# Designing a minibinder against a VapC family ribonuclease

The target is a PIN domain ribonuclease of the VapC toxin family, from Methanosarcinales. The site lies along one of its helices and the neighboring loops and strands, where nonpolar side chains are bordered by charged ones. The binder was a helical miniprotein of 74 residues. All structures and binding changes described here are a computational model's predictions, not experimental observations.

Target sequence: MKLFIDTSAFVARLDKKDACHDAAIEVFTAIARGIYKYNKLYTSNYVLDESVTHILYRRKRHDHAIQMLDLIVNSRYITMLWVTDDVQNRAILLFRKYTDQILSMTDCTSAVLMNEYGMDTIFTFDGDFNAIGFKIIPE

Starting binder sequence: MPTEEEKEAFYDIEFYYIFTDGEPERTRRFFRGLLEMGASREALRKAAERVAREHGDDEIREALEEFLAEEDQQ

Folding the sequences together gives this model.
Amino acid sequence: MKLFIDTSAFVARLDKKDACHDAAIEVFTAIARGIYKYNKLYTSNYVLDESVTHILYRRKRHDHAIQMLDLIVNSRYITMLWVTDDVQNRAILLFRKYTDQILSMTDCTSAVLMNEYGMDTIFTFDGDFNAIGFKIIPE
Amino acid sequence: MPTEEEKEAFYDIEFYYIFTDGEPERTRRFFRGLLEMGASREALRKAAERVAREHGDDEIREALEEFLAEEDQQ
């Protein structure tokens, strides 16, 4: 099964002081044990940018930002999806549409990519994805 | 040369090594879960040895041997 991994999951994984750190580790552990049936893991170049930039600014440590980069880019287990012109244009339409939710442009690109690749589930700590019709882990 | 079982064990152990924090009790639960799902001790040992070689870090291999020794004492 396919799983999209969001910025908040990566941040919680690397930041020991994140309130969701332990929860993020438990989700990755459950994937490793086969409890969650997700053997195809995806993210996007926009999530990469957001994740690396977040760690850099919050920790003020370039070596921590490099750790995030390596986790996402150098892993053989995560497939990077590319936000093309078409994906971005469709994401802009979604962003204009969802006036009642706090979804970033990155979140909208993630939703477009998930629909395009037939993914219904996102690993995130942002509840707003549920409001637009996606399943969230951890529940 | 590796069997399908050995490849699956390597995937599981390497993924765990990369994406988790190695906390001892969580790691014991992880290894126990692999045994319960049918992984053989020999496949787990070969997988952990391969992870240790490829990453230059013996931590997960040592944790597996400690776990297996504890299981044998019960």

In the starting model, the binder's first helix lay against target Phe28, Ala32 and Tyr77, with its far end hydrogen bonded to Arg13. The second helix reached target Glu26 and Arg33, and the third approached Arg76. A script chose the mutations, all in the binder. Each step was built on and compared with the parent sequence, meaning the best design up to that point.

## The aromatic contacts of the first two helices

Step 1 combined Y11K and M37Q, and predicted binding was essentially unchanged. Binder Tyr11, in the first helix, had rested against target Tyr77, while Met37, in the second, only grazed target Arg33. Lysine gives up the aromatic ring, and glutamine adds hydrogen bonding groups. The model could not place the variant reliably, so its contacts were unknown, and the starting design remained the parent sequence.

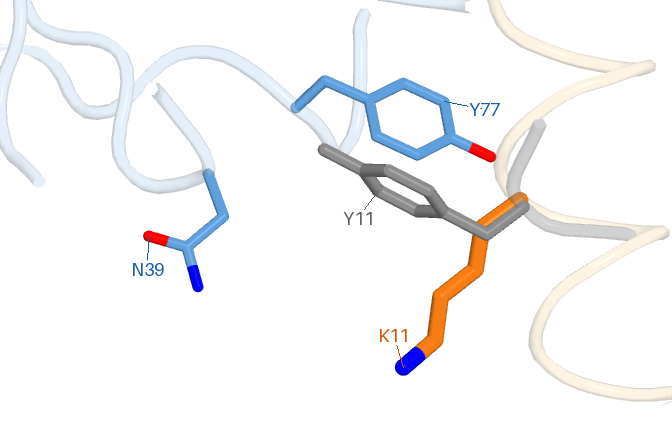
Y11K laid onto the parent's pose near target Asn39 and Tyr77, with the old side chain in gray, the new one in orange and target residues in blue. These views use one predicted model apiece and draw its polar contacts as dashes; only those that persist from model to model count as bonds in the text.

In step 2, Y11R with D21Y was disfavored by the calculation. Arginine replaced the ring beside target Tyr77, and a bulky tyrosine replaced Asp21, a binder loop residue lying against target Ile25. Extra positive charge may suit an arginine-rich site poorly, or the loop may need a small residue. With no dependable pose, neither explanation could be checked, and the pair was dropped.

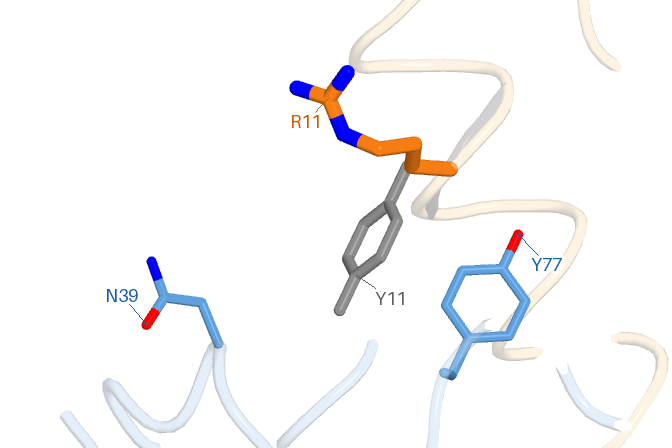
Y11R overlaid on the parent's pose, with target Asn39 and Tyr77.

The pairing of F19D and F30M in step 3 was predicted to weaken binding and was discarded. Binder Phe19, at the end of the first helix, had nestled among target Phe28, Leu71, Tyr77 and Ile78. Burying an aspartate there would mean stripping water from a charge, a plausible reason why no clear pose emerged. Methionine also removed the ring that binder Phe30 had laid against target Ala32 and Arg33.

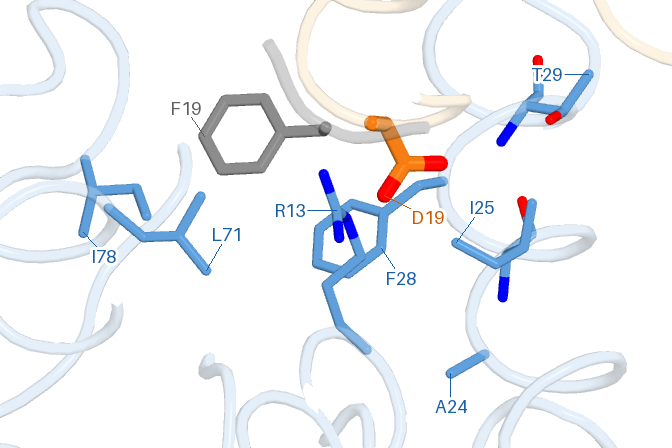
F19D in the parent's pose, near target Arg13, Phe28, Leu71 and Ile78.

Step 4 introduced F30I and L34I, and predicted binding was weaker. Both sit in the binder's second helix, where Phe30 had covered target Ala32 and Arg33 and Leu34 had only brushed Ala32. Isoleucine is still nonpolar, but it lacks a flat face and branches close to the backbone, so shape may have mattered. The variant's placement was uncertain, and neither mutation was kept.

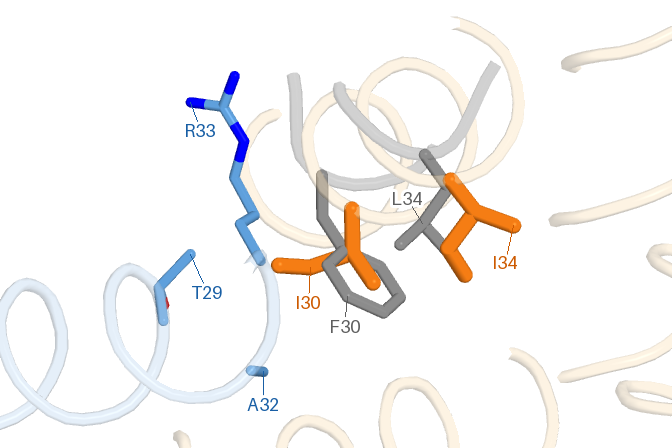
F30I and L34I superimposed on the parent's pose beside target Thr29, Ala32 and Arg33.

## The hydrophobic center and its charged rim

For F15W and I18T, in step 5, the calculation showed no real preference. In the binder's first helix, Phe15 had fitted among target Phe28, Ile31, Ala32, Leu41 and Tyr77, while Ile18 touched Tyr77 and hydrogen bonded to Arg13 through the backbone. The variant bound in a different modelled pose, with Trp15 against target Phe10, Arg13, Phe28 and Leu71, and Thr18 against Ala32. The larger ring may have fitted better elsewhere, but the rearrangement brought no advantage and the parent sequence stood.

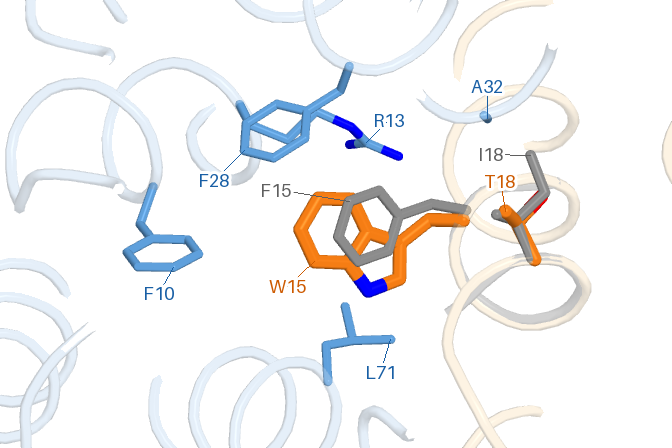
F15W and I18T with the parent laid onto the variant's pose, showing target Phe10, Arg13, Phe28, Ala32 and Leu71.

Together, F19V and E36M were predicted to be harmful in step 6. Valine is probably too short to fill the space that binder Phe19 had occupied between target Phe28, Leu71, Tyr77 and Ile78. Binder Glu36 had made little contact with target Arg33, although its negative charge may have helped from a distance. The model settled on no pose, and the pair was set aside.

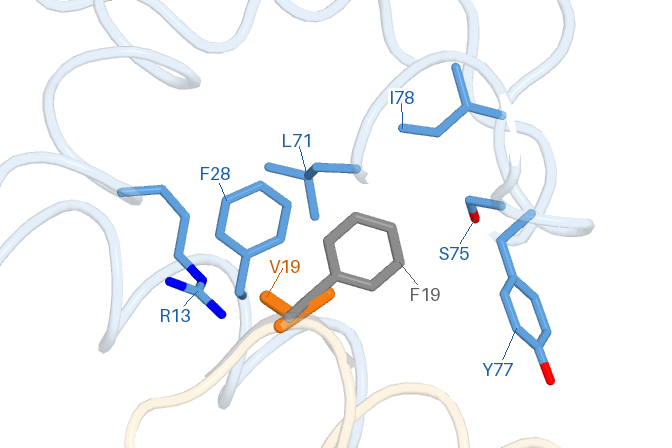
F19V placed in the parent's pose among target Phe28, Leu71, Tyr77 and Ile78.

Step 7 made E14D and L34A, which were predicted to destabilize the complex and were not retained. Binder Glu14 had formed a salt bridge with target Arg76 and both hydrogen bonded to and leaned on Tyr77. Aspartate keeps the charge with less reach. Alanine removed most of Leu34, which had little target contact but might have supported the binder's own fold. Without a trustworthy pose, the loss could not be assigned to either.

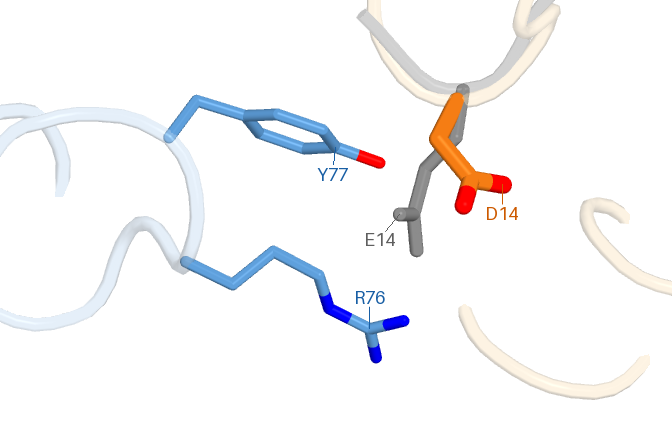
E14D laid onto the parent's pose, facing target Arg76 and Tyr77.

The calculation disfavored Y11W with R26K in step 8. Tryptophan enlarged the ring next to target Tyr77. Binder Arg26, in the second helix, had lain across target Ile25 and Thr29 and paired with the target's Glu26, and lysine preserves its charge but not its broad hydrogen bonding head. These conservative changes left the binding mode unresolved, and the parent sequence was unchanged.

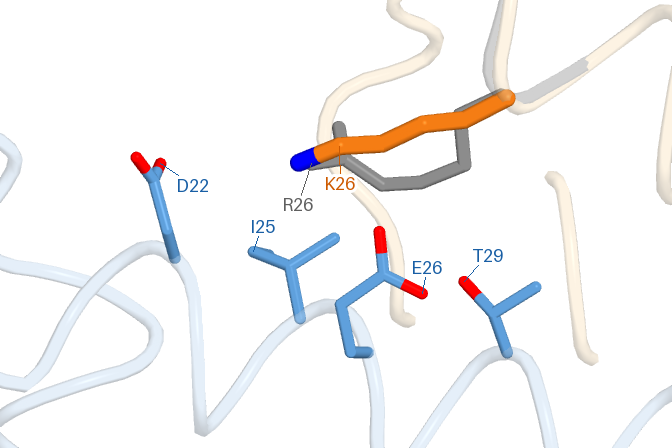
R26K overlaid on the parent's pose near target Asp22, Ile25, Glu26 and Thr29.

## The second and third helices at Arg33 and Arg76

Step 9 brought M1P and M37Q, and predicted binding was much stronger. Where binder Met37 had hardly reached target Arg33, Gln37 hydrogen bonded to both its side chain and its backbone, a job suited to an amide that can donate and accept. Binder position 1 had no lasting target contact as either methionine or proline. Elsewhere, binder Asp21 gained a hydrogen bond to target His21 and binder Arg26 a salt bridge to target Asp22. Binder Tyr16 lost contact with Ala32, and Thr20 with Phe28 and Thr29.

Gln37 offered the most visible explanation, but it had brought no gain alongside Y11K and was never tested alone, so the credit belongs to the pair. This variant became the parent sequence.

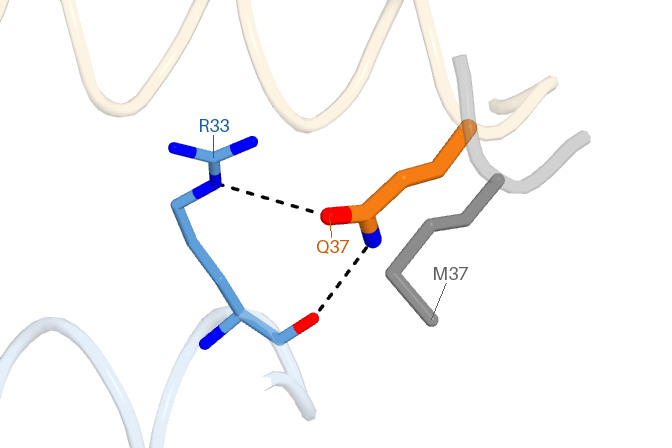
M37Q beside target Arg33.

In step 10, F30H and E54W were predicted to weaken binding sharply. Histidine put a smaller, more polar ring where binder Phe30 had met target Ala32 and Arg33. Tryptophan removed the salt bridge from Glu54, in the binder's third helix, to target Arg76, perhaps leaving the repulsion between that arginine and binder Arg50 less well offset. No reliable pose was found, and both mutations were dropped.

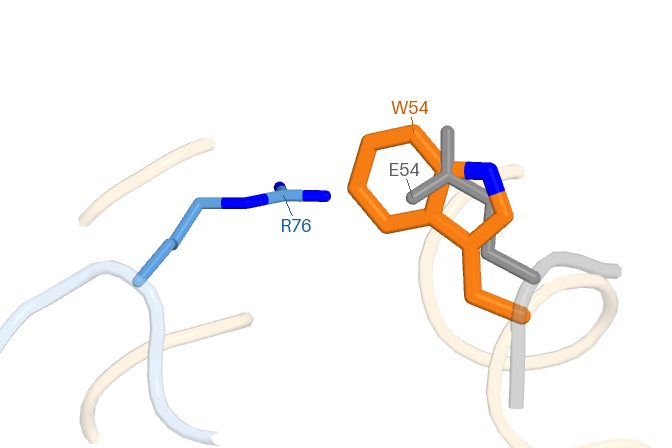
E54W in the parent's pose, next to target Arg76.

## The first helix along Ala32, Arg76 and Tyr77

Y11E with E14D, in step 11, was strongly disfavored by the calculation and discarded. Both binder positions had touched target Tyr77, and Glu14 had also paired with Arg76. Aspartate could in principle keep that pairing, whereas glutamate at position 11 exchanged a broad packing surface for a charge. Losing the ring was a plausible cause, though the model gave no firm placement to confirm it.

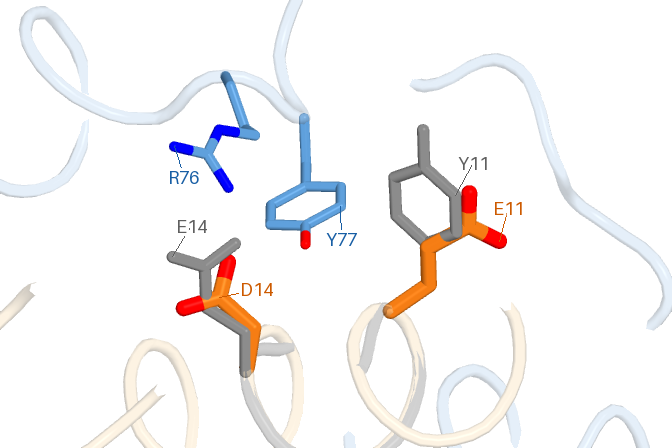
Y11E and E14D superimposed on the parent's pose, with target Arg76 and Tyr77.

Predicted binding was far weaker with Y11L and D21Y in step 12. Leucine kept binder position 11 nonpolar but offered target Tyr77 no ring. In this parent sequence, binder Asp21 hydrogen bonded to target His21 and touched Ile25, while lying close to the like charge of Asp22. Tyrosine would relieve that repulsion but probably disrupt the hydrogen bond. The pose was indeterminate, and the variant went no further.

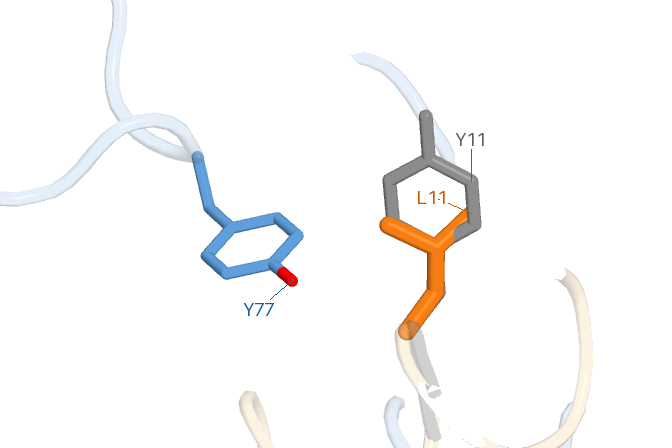
Y11L laid onto the parent's pose beside target Tyr77.

Step 13 tried E14L and F15L, a pair predicted to be very harmful. Leucine at binder position 14 could make neither the salt bridge to target Arg76 nor the side-chain hydrogen bond to Tyr77. At position 15 it would probably underfill the hollow lined by target Phe28, Ile31, Ala32, Leu41 and Tyr77. The model could not dock the variant convincingly, and the parent sequence stayed.

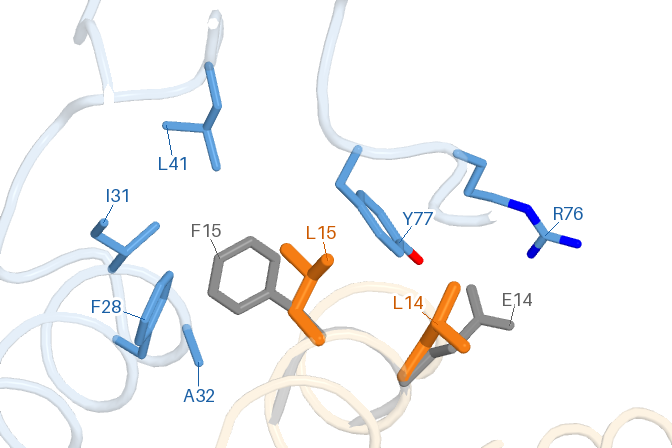
F15L and E14L in the parent's pose, near target Phe28, Ile31, Ala32, Leu41, Arg76 and Tyr77.

In step 14, E14H and F19M were predicted to destabilize the complex greatly. Histidine removed the negative charge facing target Arg76. Methionine is hydrophobic but flexible, and may not reproduce the fit of binder Phe19 against target Phe28, Leu71, Tyr77 and Ile78. No dependable structure separated these effects, and neither mutation was carried forward.

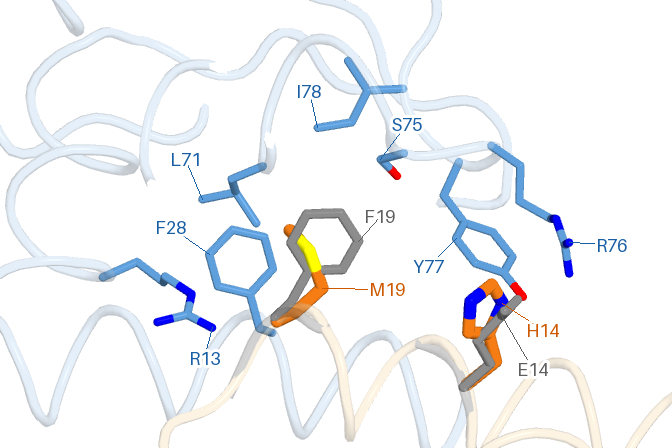
F19M and E14H overlaid on the parent's pose, with target Phe28, Leu71, Arg76, Tyr77 and Ile78.

The calculation heavily disfavored D12L with F19D in step 15. Binder Asp12 had been only at the edge of contact with target Ala32, while position 19 again presented a charge to the nonpolar patch around target Phe28 and Leu71. The pose was unresolved and the pair was dropped. Every replacement of Phe19 had accompanied a predicted loss, suggesting that its ring mattered, although each had come with another mutation.

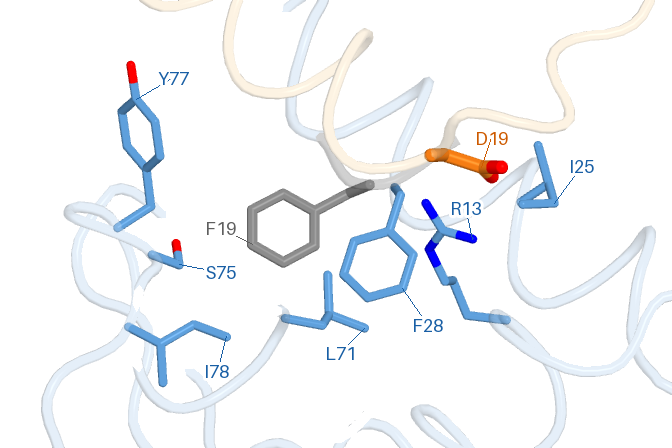
F19D placed in the parent's pose near target Arg13, Phe28, Leu71, Tyr77 and Ile78.

Step 16 combined F15H and Q37L, and predicted binding was much weaker. The modelled binder shifted to another pose. His15 left the hollow that Phe15 had filled, hydrogen bonding to target Arg13 and Thr29 and touching Phe28. Leu37 lay against target His64, and the hydrogen bonds of Gln37 to Arg33 were gone. The new polar contacts apparently did not repay those losses, so the parent sequence was retained.

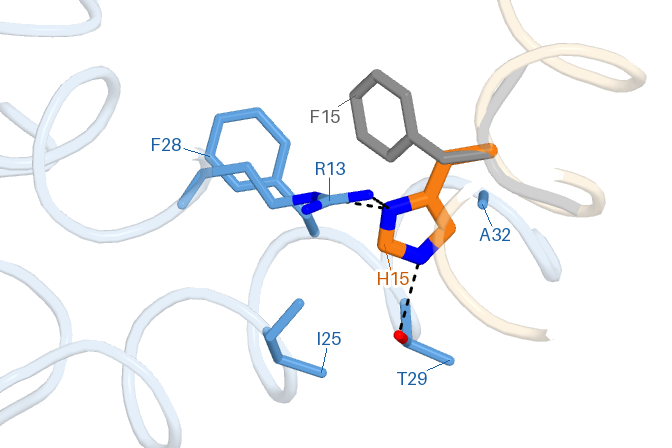
F15H with the parent laid onto the variant's pose, showing target Arg13, Ile25, Phe28, Thr29 and Ala32.

D12N and E14D, in step 17, were predicted to strengthen binding. Binder Asn12 hydrogen bonded to the backbone of target Ala32, which Asp12 had scarcely reached. Unlike a charged aspartate, an amide can donate to a backbone carbonyl. Asp14 kept the interactions of Glu14 with target Arg76 and Tyr77. Binder Tyr11 also gained a hydrogen bond to the backbone of target Ile31 and contact with Ala32, and binder Leu34 settled against Arg33.

E14D had appeared in disfavored variants with L34A and Y11E, so its effect may depend on its partner. Asn12 was a plausible source of the gain but was not isolated. Both mutations were kept.

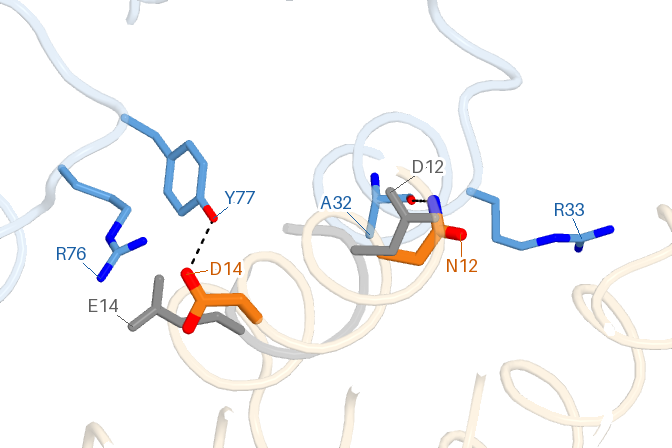
E14D and D12N with target Ala32, Arg33, Arg76 and Tyr77.

## What this target wants from a binder

The best design came from step 17 and carried M1P, D12N, E14D and M37Q. Its predicted binding was much stronger than that of the starting design, and its interface was modelled with confidence.

Final binder sequence: PPTEEEKEAFYNIDFYYIFTDGEPERTRRFFRGLLEQGASREALRKAAERVAREHGDDEIREALEEFLAEEDQQ

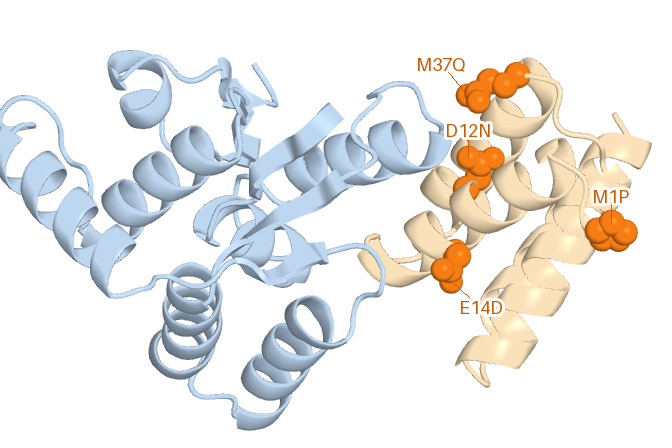
The whole final complex, with the target in pale blue, the binder in pale orange and side chains that differ from the start as orange spheres.

Because mutations came in pairs, the preferences at single positions are inferences. The predictions favor phenylalanine at binder positions 15 and 19, filling the nonpolar surface around target Phe28 and Tyr77, with Tyr11 beside Tyr77 and Phe30 over Ala32 and Arg33. Around that center they favor acids at positions 14 and 54 for target Arg76, and amides at 12 and 37 for the Ala32 backbone and Arg33. They also support keeping Asp21 near target His21, Arg26 near target Asp22, and the backbone hydrogen bonds from binder positions 18 to 20 to target Arg13.

The predictions argue against shrinking the central rings or making them polar, removing the acids that face Arg76, and putting a bulky ring at position 21. They favor leaving the aromatic center intact and adding hydrogen bonds at its edge, where side chains only just reach the target.